# Side-chain changes in an antibody Fv directed at a bacterial RNA-binding protein

The target was an RNA-binding protein from the Terrabacteria group, or possibly one domain of it. Its site was largely helical, with aliphatic side chains lying among polar and charged ones.

Target sequence: MDKLGKILPQVLRRQPGGGRLLGTQVAVAFRSIIGAEPARLCDEVELRSGTLLVTTSSPALAHQLRLDAETIVERLNGLDLGRRVRALRVRIGRSTVVD

Starting antibody Fv: VH: EVKLLESGPGLVQPSQTLSLTCTVSGFSVTDYGVSWVRQPPGKGLEWIAAIFAGDLELYNSALKSRLSINRDTSKSQVFLKMNSLQTEDTAIYFCTRDENFFLLGYWGPGTMVTVSS VL: DIQMTQSPPSLSASLGDKVTITCQASQDIRKFLAWYQQKPGKAPRQLIRYASKLELGTPSRFSGSGSGRDFSFSISNVASEDIASYYCLQFLGGLTFGAGTKLEIK

Predicted structure:
């Protein structure tokens, strides 16, 4: 594998997790679209079954991402990354849960 | 000061492979995306390819099968390769720094590539 | 694919005129449109981002407006240094330049 974001998709689609590696490119593109500073506030970004799930501890960023969700999905799908994104969902959370 | 400078072969023959280099200074190629844009003589602008942080590579869909883009961080260089050249690939090729995902803020002066027998 | 229809393909103006260039997108691109100036023999220069926000160093006589599908770019008080081609760029879904508008001064 010559680069993290560039993999031989045909081979990967035949194995468990091949769709996950293409979803990794979508997550990288998402981070590039929203910019480096907002991206650092996103603890997790993962594409699952056409839904891009974003976890952030910032309520302000979560609100902004929900407002921009349709636009972000449209931009992602315009990039021809081999996976279609149907929705963006945002969770407010932390890396460690203490209660 | 941000600067970009393209270099390439000038004259190439049809069916050959084009190799272009964008040498940059004043920023790191890991911090900003770099795009290639071309302009045939007397015609408009056409975006070709980009490479972003996280090694995200994006290509114009009409040209994608002939293109590859990569970078060498230690040399502050971005490379564009285009296979199977045709005469309609004759153009000035620019590299440009992406300011915020396809906002093309800084441009090199361009390098002329002529594809001719 | 998002198509950009830019009009007119060329303009001839006198010094001091106001000129207007338009771009129409084939679908709603919100404000994801930029305007570029290319003087003869030079690289393009971004003048306006997000339809109406002037880049640092863009003279205030340049302006942009619009949202959705219809966008306008205007130069007030046209000067000889404005001899250039002007391009819109949509950047919501991929990247598409308009065909360009060549401005000449008579």
């Amino acid at each position: 594998m010559d680069k993290l974001g560039k993999i031989l998709p045909q081979v990967l689609r035949r194995q468990p997790g091949g769709g996950r590696l293409l979803g990794t490119q979508v997550a990288v593109a998402f981070r590039s679209i929203i910019g480096a500073e907002p991206a650092r506030l996103c603890d997790e970004v993962e594409l699952r079954s056409g839904t891009l799930l974003v976890t952030t501890s910032s309520p302000a960023l979560a609100h902004q991402l929900r407002l921009d969700a349709e636009t972000i999905v449209e931009r992602l799908n315009g990039l021809d990354l081999g996976r279609r994104v149907r929705a963006l969902r945002v969770r407010i959370g932390r890396s460690t849960v203490v209660d | 000061e941000v600067k970009l400078l393209e270099s390439g072969p000038g004259l190439v023959q049809p069916s050959q492979t084009l190799s272009l280099t964008c040498t940059v200074s004043g920023f790191s190629v890991t911090d900003y995306g770099v795009s290639w844009v071309r302009q045939p003589p007397g015609k408009g602008l056409e975006w070709i390819a980009a490479i972003f942080a996280g090694d995200l590579e994006l290509y114009n869909s009409a040209l994608k099968s002939r293109l590859s883009i990569n970078r060498d961080t230690s040399k502050s260089q971005v490379f564009l390769k285009m296979n199977s050249l045709q005469t309609e690939d004759t153009a000035i090729y620019f590299c440009t720094r992406d300011e915020n995902f396809f906002l093309l803020g800084y441009w090199g002066p361009g390098t002329m590539v002529t594809v001719s027998s | 694919d998002i198509q950009m229809t830019q009009s007119p393909p060329s303009l001839s103006a006198s010094l001091g005129d106001k000129v207007t260039i338009t771009c129409q997108a084939s679908q709603d691109i919100r404000k994801f449109l930029a305007w570029y100036q290319q003087k003869p023999g030079k690289a393009p220069r971004q003048l306006i981002r997000y339809a109406s926000k002037l880049e640092l160093g863009t003279p205030s006589r340049f302006s942009g407006s619009g949202s959705g599908r219809d966008f306008s770019f205007s130069i007030s008080n046209v000067a000889s240094e404005d001899i250039a081609s002007y391009y819109c760029l949509q950047f919501l879904g991929g990247l598409t330049f308009g065909a360009g508008t060549k401005l000449e001064i008579k």

Residues are numbered sequentially along each chain, not by an antibody convention. Every structure and outcome described here was a computational prediction, with no laboratory measurement behind it.

In the starting model, heavy-chain Leu56 in CDR-H2 rested on target Val28 and Ala29. In CDR-H3, heavy-chain Phe101 lay against target Ser32, Ile33, Arg75 and Leu79, the last of which also met heavy-chain Phe102. Light-chain Arg30, Phe32, Phe91 and Leu92 together engaged a polar stretch comprising target Glu70, Thr71, Glu74 and Arg75. This design was the first reference, meaning the best design so far, from which each variant was made and against which it was judged.

## 1. Heavy-chain F52W and light-chain L92I

Heavy-chain F52W with light-chain L92I ranked far worse. Heavy-chain Phe52 had only grazed target Ser32, while light-chain Leu92 in CDR-L3 had packed against target Glu74 and Arg75. The variant could not be placed reliably on the target. The larger indole or the β-branched isoleucine may have fitted poorly, but their effects were not separable.

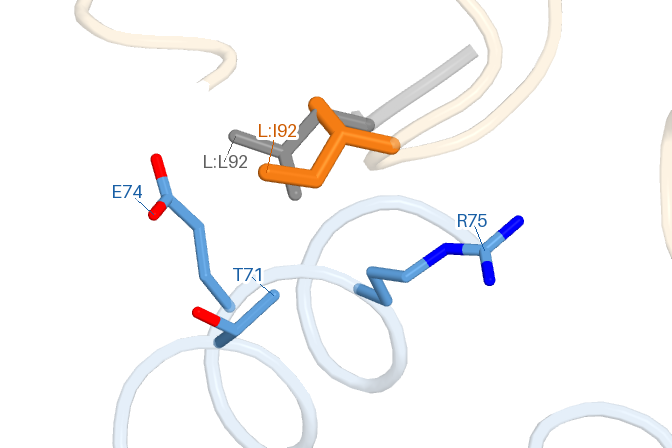
Light-chain L92I, with the old side chain in gray, the new in orange, and target Thr71, Glu74 and Arg75 in blue. Only one of the repeated predictions is pictured each time, with dashes for its possible hydrogen bonds; the text follows the consensus of the predictions, so the two can differ.

## 2. Light-chain F32K and L92G

Together, light-chain F32K and L92G were predicted to destabilize the complex severely. Light-chain Phe32 in CDR-L1 had covered target Thr71 and Arg75, and no dependable binding geometry remained. Lysine plausibly brought a like charge near Arg75, while glycine removed the leucine side chain that had packed on the same arginine.

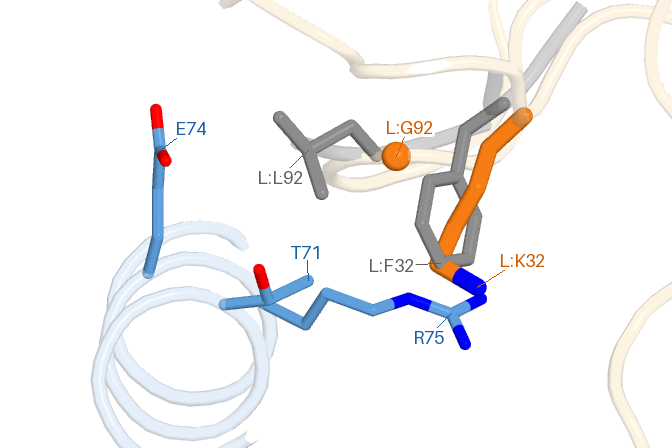
Light-chain F32K and L92G beside target Thr71, Glu74 and Arg75.

## 3. Heavy-chain L56M and light-chain R30T

With heavy-chain L56M and light-chain R30T, predicted affinity decreased sharply. Light-chain Arg30 had formed salt bridges with target Glu70 and Glu74 and a hydrogen bond to Thr71, whereas the variant's interface was unresolved. Threonine cannot form salt bridges, and a flexible methionine may have sat less well on target Val28 and Ala29. Either change could have been responsible.

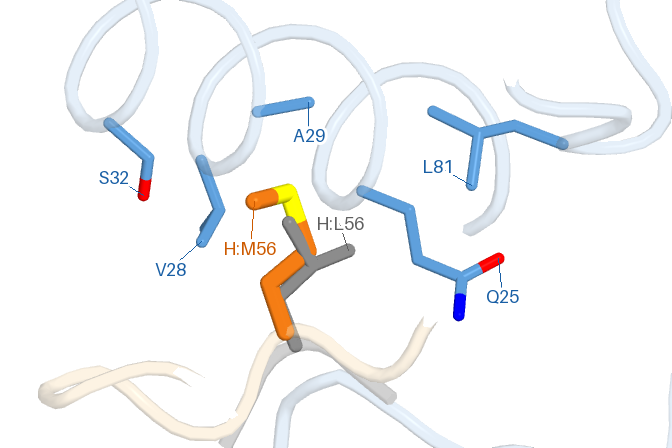
Heavy-chain L56M near target Gln25, Val28 and Ala29.

## 4. Heavy-chain D55G and light-chain D28H

The pairing of heavy-chain D55G and light-chain D28H was predicted to be strongly deleterious. Neither aspartate had touched the target consistently, yet the variant had no credible docked arrangement. The contacts did not explain this result.

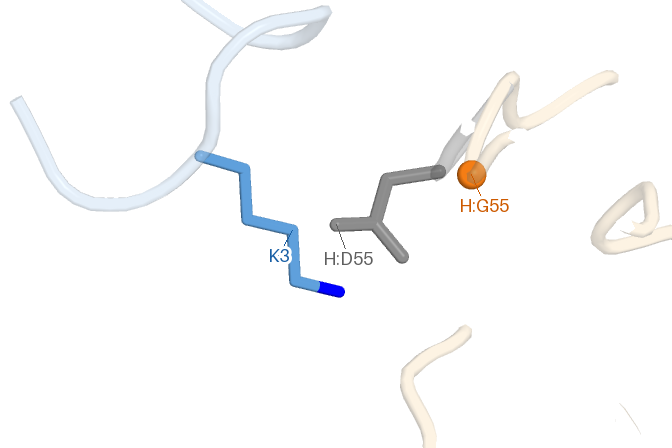
Heavy-chain D55G shown with target Lys3.

## 5. Heavy-chain G54M and L56I

The variant carrying heavy-chain G54M and L56I ranked much worse than the reference. Heavy-chain Gly54 had brushed target Val28, beside the contact made by heavy-chain Leu56, and the new position of the Fv was uncertain. Added bulk at the glycine or altered branching at the leucine may have disturbed the fit of CDR-H2 against the helix.

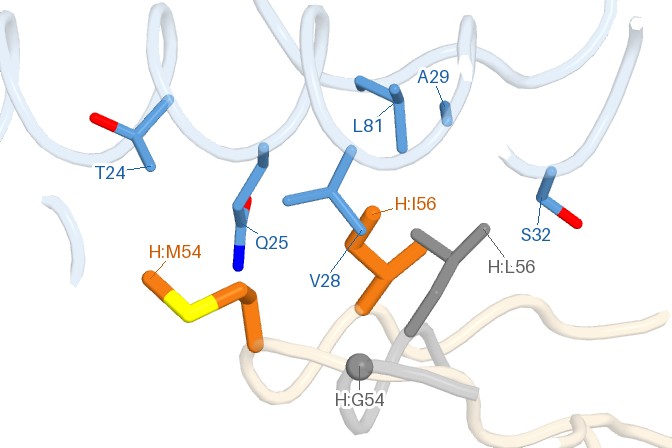
Heavy-chain G54M and L56I with target Gln25, Val28 and Ala29.

## 6. Heavy-chain L56N

On its own, heavy-chain L56N was expected to hurt greatly. The leucine had packed on target Val28 and Ala29, and without it no trustworthy pose emerged. Asparagine is similarly branched but polar, so this isolated change suggested that those small apolar residues needed a hydrophobic partner.

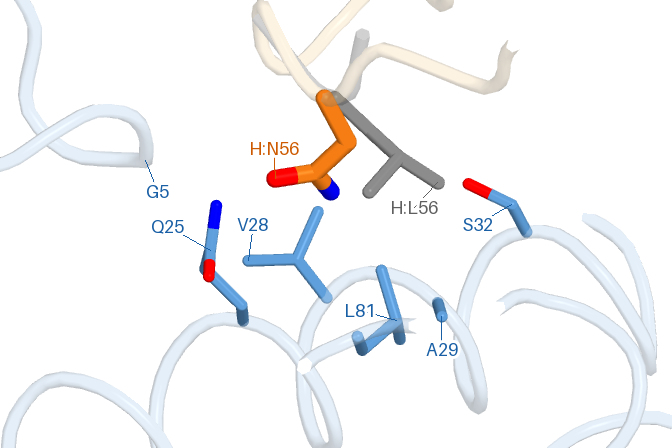
Heavy-chain L56N beside target Gln25, Val28, Ala29 and Ser32.

## 7. Heavy-chain L56N and light-chain G94S

Combining heavy-chain L56N with light-chain G94S was predicted to destabilize the complex greatly. Light-chain Gly94 had made only marginal contact with target Gly78, and the binding mode was again undefined. L56N alone had sufficed for such a loss, so the serine could be said only to have offered no rescue.

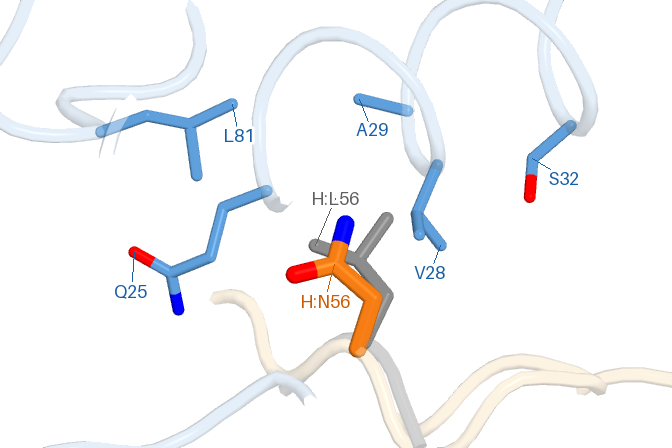
Heavy-chain L56N with target Val28, Ala29 and Leu81.

## 8. Heavy-chain F101L

Heavy-chain F101L increased predicted affinity, and this variant became the reference. Leucine retained the packing on target Ser32, Ile33, Arg75 and Leu79 and the backbone hydrogen bond to Arg75, and added a hydrogen bond between its backbone and that of Ser32.

As the Fv shifted, heavy-chain Tyr32 reached target Ala36, and heavy-chain Asn100 hydrogen-bonded to the backbone of target Ile33 and, through its own backbone, to target Arg75. Light-chain Arg30 lost its salt bridge to target Glu70, and light-chain Phe91 its backbone hydrogen bond to target Arg75. The smaller hydrophobic side chain may have let CDR-H3 settle into a better geometry for hydrogen bonding.

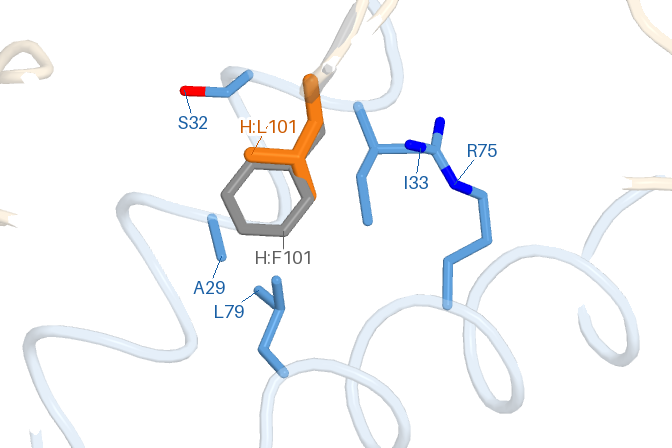
Heavy-chain F101L among target Ser32, Ile33, Arg75 and Leu79.

## 9. Heavy-chain Y59F

Heavy-chain Y59F was predicted to be neutral and was not retained. Neither ring made lasting contact with the target from this CDR-H2 position, consistent with the hydroxyl contributing little to the interface.

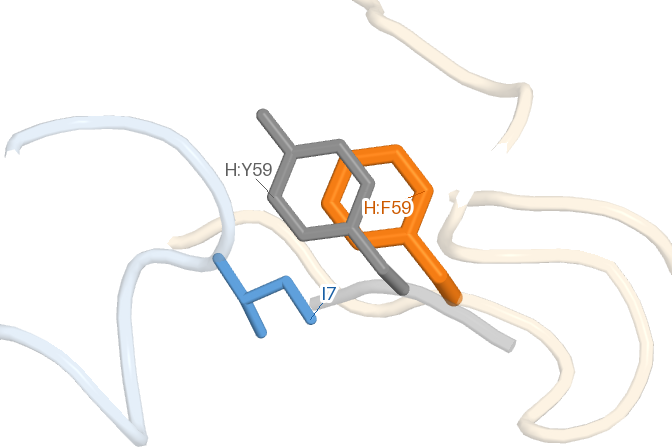
Heavy-chain Y59F shown with target Ile7.

## 10. Heavy-chain F52Y

The heavy-chain F52Y variant ranked worse and was set aside. In the reference, the phenylalanine packed on target Ser32, which tyrosine scarcely reached. In the shifted pose, heavy-chain Tyr32 left target Ala36, and light-chain Leu92 replaced light-chain Phe32 against target Glu74. The added hydroxyl may have been hard to accommodate so near the helix.

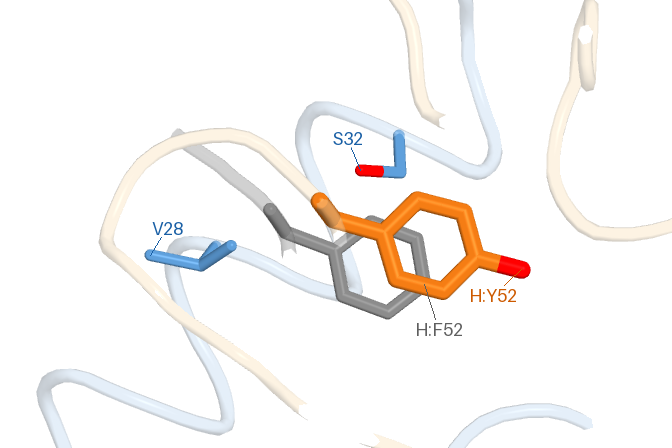
Heavy-chain F52Y next to target Val28 and Ser32.

## 11. Heavy-chain L58F and light-chain G93T

Heavy-chain L58F and light-chain G93T were jointly predicted to stabilize the complex, and both entered the reference. Heavy-chain Leu58 had only skimmed target Leu79 and Leu81, whereas phenylalanine packed on both in an adjusted pose. Light-chain Thr93 turned a glancing approach to target Gly78 into packing and a hydrogen bond to its backbone. A broader apolar surface suits the leucines, and a hydroxyl suits the accessible backbone of a glycine, so either change or both may have contributed.

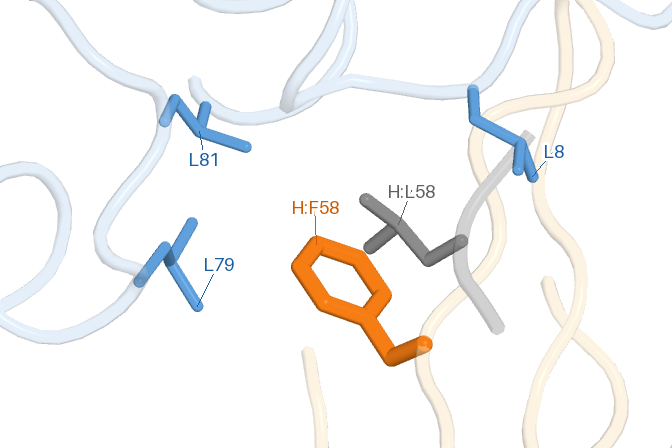
Heavy-chain L58F with target Leu8, Leu79 and Leu81.

## 12. Heavy-chain F102S

After heavy-chain F102S, predicted affinity decreased steeply. The phenylalanine had lain against target Leu79, and the serine variant adopted no convincing pose. A small polar side chain presumably could not replace the hydrophobic cover provided by the ring.

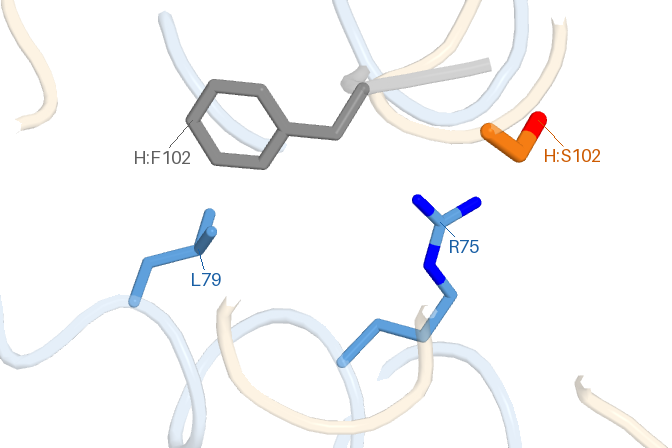
Heavy-chain F102S near target Arg75 and Leu79.

## 13. Heavy-chain A53F and F58L

Heavy-chain A53F with the reversion F58L was expected to hurt, leaving the reference unchanged. The pose moved, but heavy-chain Phe53, like alanine before it, hardly met target Val28. The restored leucine gave up the packing on target Leu79 and Leu81, keeping only faint contact with Leu79. This supported a role for heavy-chain Phe58, although a penalty from A53F could not be excluded.

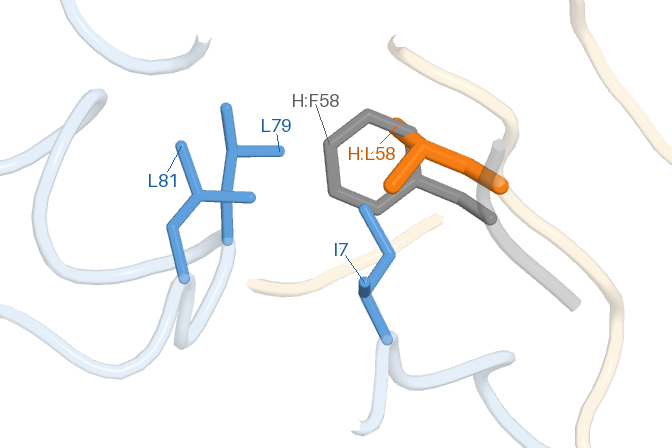
Heavy-chain F58L with target Ile7, Leu79 and Leu81.

## 14. Heavy-chain V29L and L101M

Heavy-chain V29L plus L101M ranked about level with the reference, and neither was carried forward. Heavy-chain position 29 in CDR-H1 had no persistent target contact with either residue. Methionine kept the packing on target Ser32, Ile33 and Leu79 and the backbone hydrogen bond to Arg75, but exchanged packing on Arg75 for Ala29. With the accompanying shift, heavy-chain Asp31 met target Ala36, and heavy-chain Phe52 ceased to pack on target Ser32. Heavy-chain position 101 thus appeared to tolerate another non-aromatic hydrophobic residue.

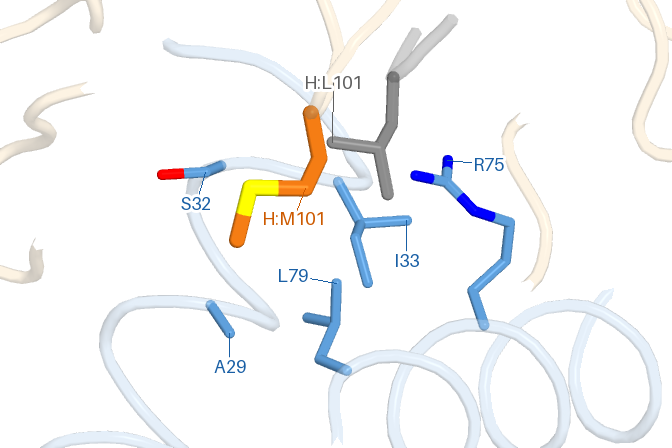
Heavy-chain L101M among target Ala29, Ser32, Ile33, Arg75 and Leu79.

## 15. Heavy-chain F102R

The change F102R in the heavy chain was predicted to be highly deleterious. The ring that had covered target Leu79 was gone, and the complex could not be modelled with confidence. Arginine may have placed an unwelcome charge near target Leu79 and Arg75. Taken with the serine variant, this suggested that the position required apolar character as well as any bulk.

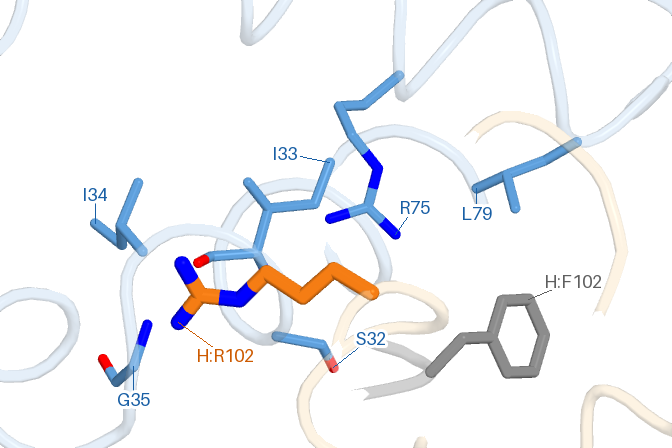
Heavy-chain F102R beside target Ile33, Arg75 and Leu79.

## 16. Heavy-chain F52S and light-chain R30K

Heavy-chain F52S with light-chain R30K was predicted to be beneficial, and both changes were kept. Serine only lightly touched target Ser32, where phenylalanine had packed, and lysine retained arginine's packing on target Glu74 without the salt bridge. The Fv moved, bringing heavy-chain Asp31 onto target Ala36 and taking heavy-chain Phe58 off target Leu81. These contacts did not readily explain the gain. Less bulk at heavy-chain position 52 may have eased the fit, in keeping with the tyrosine and tryptophan variants, but neither change was tested alone.

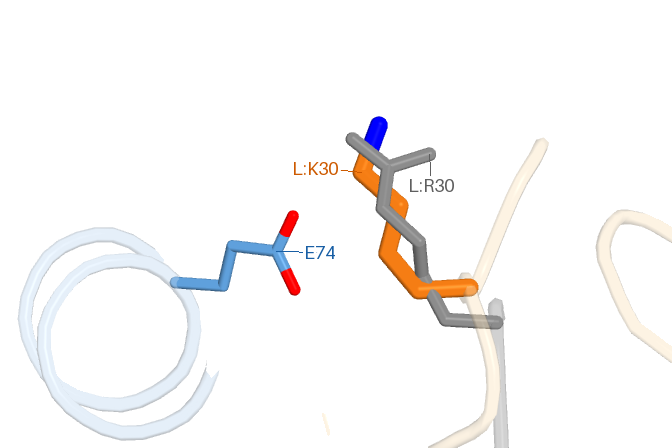
Light-chain R30K next to target Glu74.

## The resulting design and the preferences of the site

The best design combined heavy-chain F52S, L58F and F101L with light-chain R30K and G93T. It ranked far better than the starting Fv, and its interface was predicted with confidence.

Final sequence: VH: EVKLLESGPGLVQPSQTLSLTCTVSGFSVTDYGVSWVRQPPGKGLEWIAAISAGDLEFYNSALKSRLSINRDTSKSQVFLKMNSLQTEDTAIYFCTRDENLFLLGYWGPGTMVTVSS VL: DIQMTQSPPSLSASLGDKVTITCQASQDIKKFLAWYQQKPGKAPRQLIRYASKLELGTPSRFSGSGSGRDFSFSISNVASEDIASYYCLQFLTGLTFGAGTKLEIK

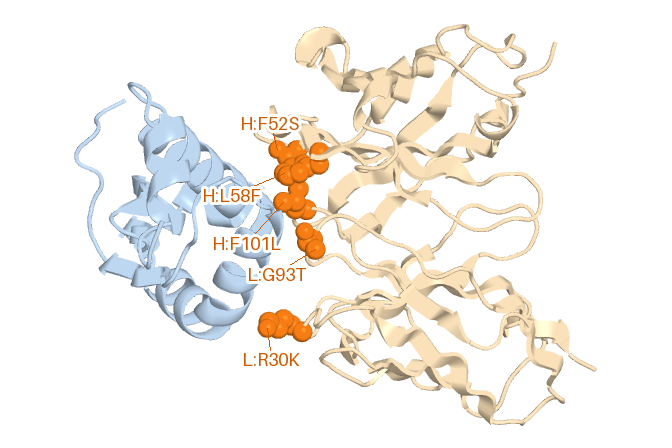
The whole final complex, with the target in pale blue, the binder in pale orange and side chains differing from the start as orange spheres.

The predictions favored a hydrophobic center supplied by the heavy chain. This meant leucine at position 56 against target Gln25, Val28 and Ala29; leucine, or perhaps methionine, at 101 against target Ser32, Ile33 and Leu79; and phenylalanine at 102, and probably at 58, against target Leu79.

Around this center, the favored model placed the aromatic light-chain Phe32, Tyr50 and Phe91 against target Arg75, and the long side chain of light-chain Lys30 against target Glu74. Short polar side chains met the target backbone, heavy-chain Asn100 at Ile33 and Ile34 and light-chain Thr93 at Gly78, while heavy-chain Asp31 formed a salt bridge with target Arg40. None of these peripheral positions was varied alone.

The predictions argued most clearly against polar replacements at heavy-chain 56 and polar or charged ones at 102. They also disfavored tyrosine at heavy-chain 52, where a small residue was accepted, and preferred leucine to phenylalanine at 101. Overall, they favored apolar side chains sized to each position, bordered by hydrogen bonds to the target backbone.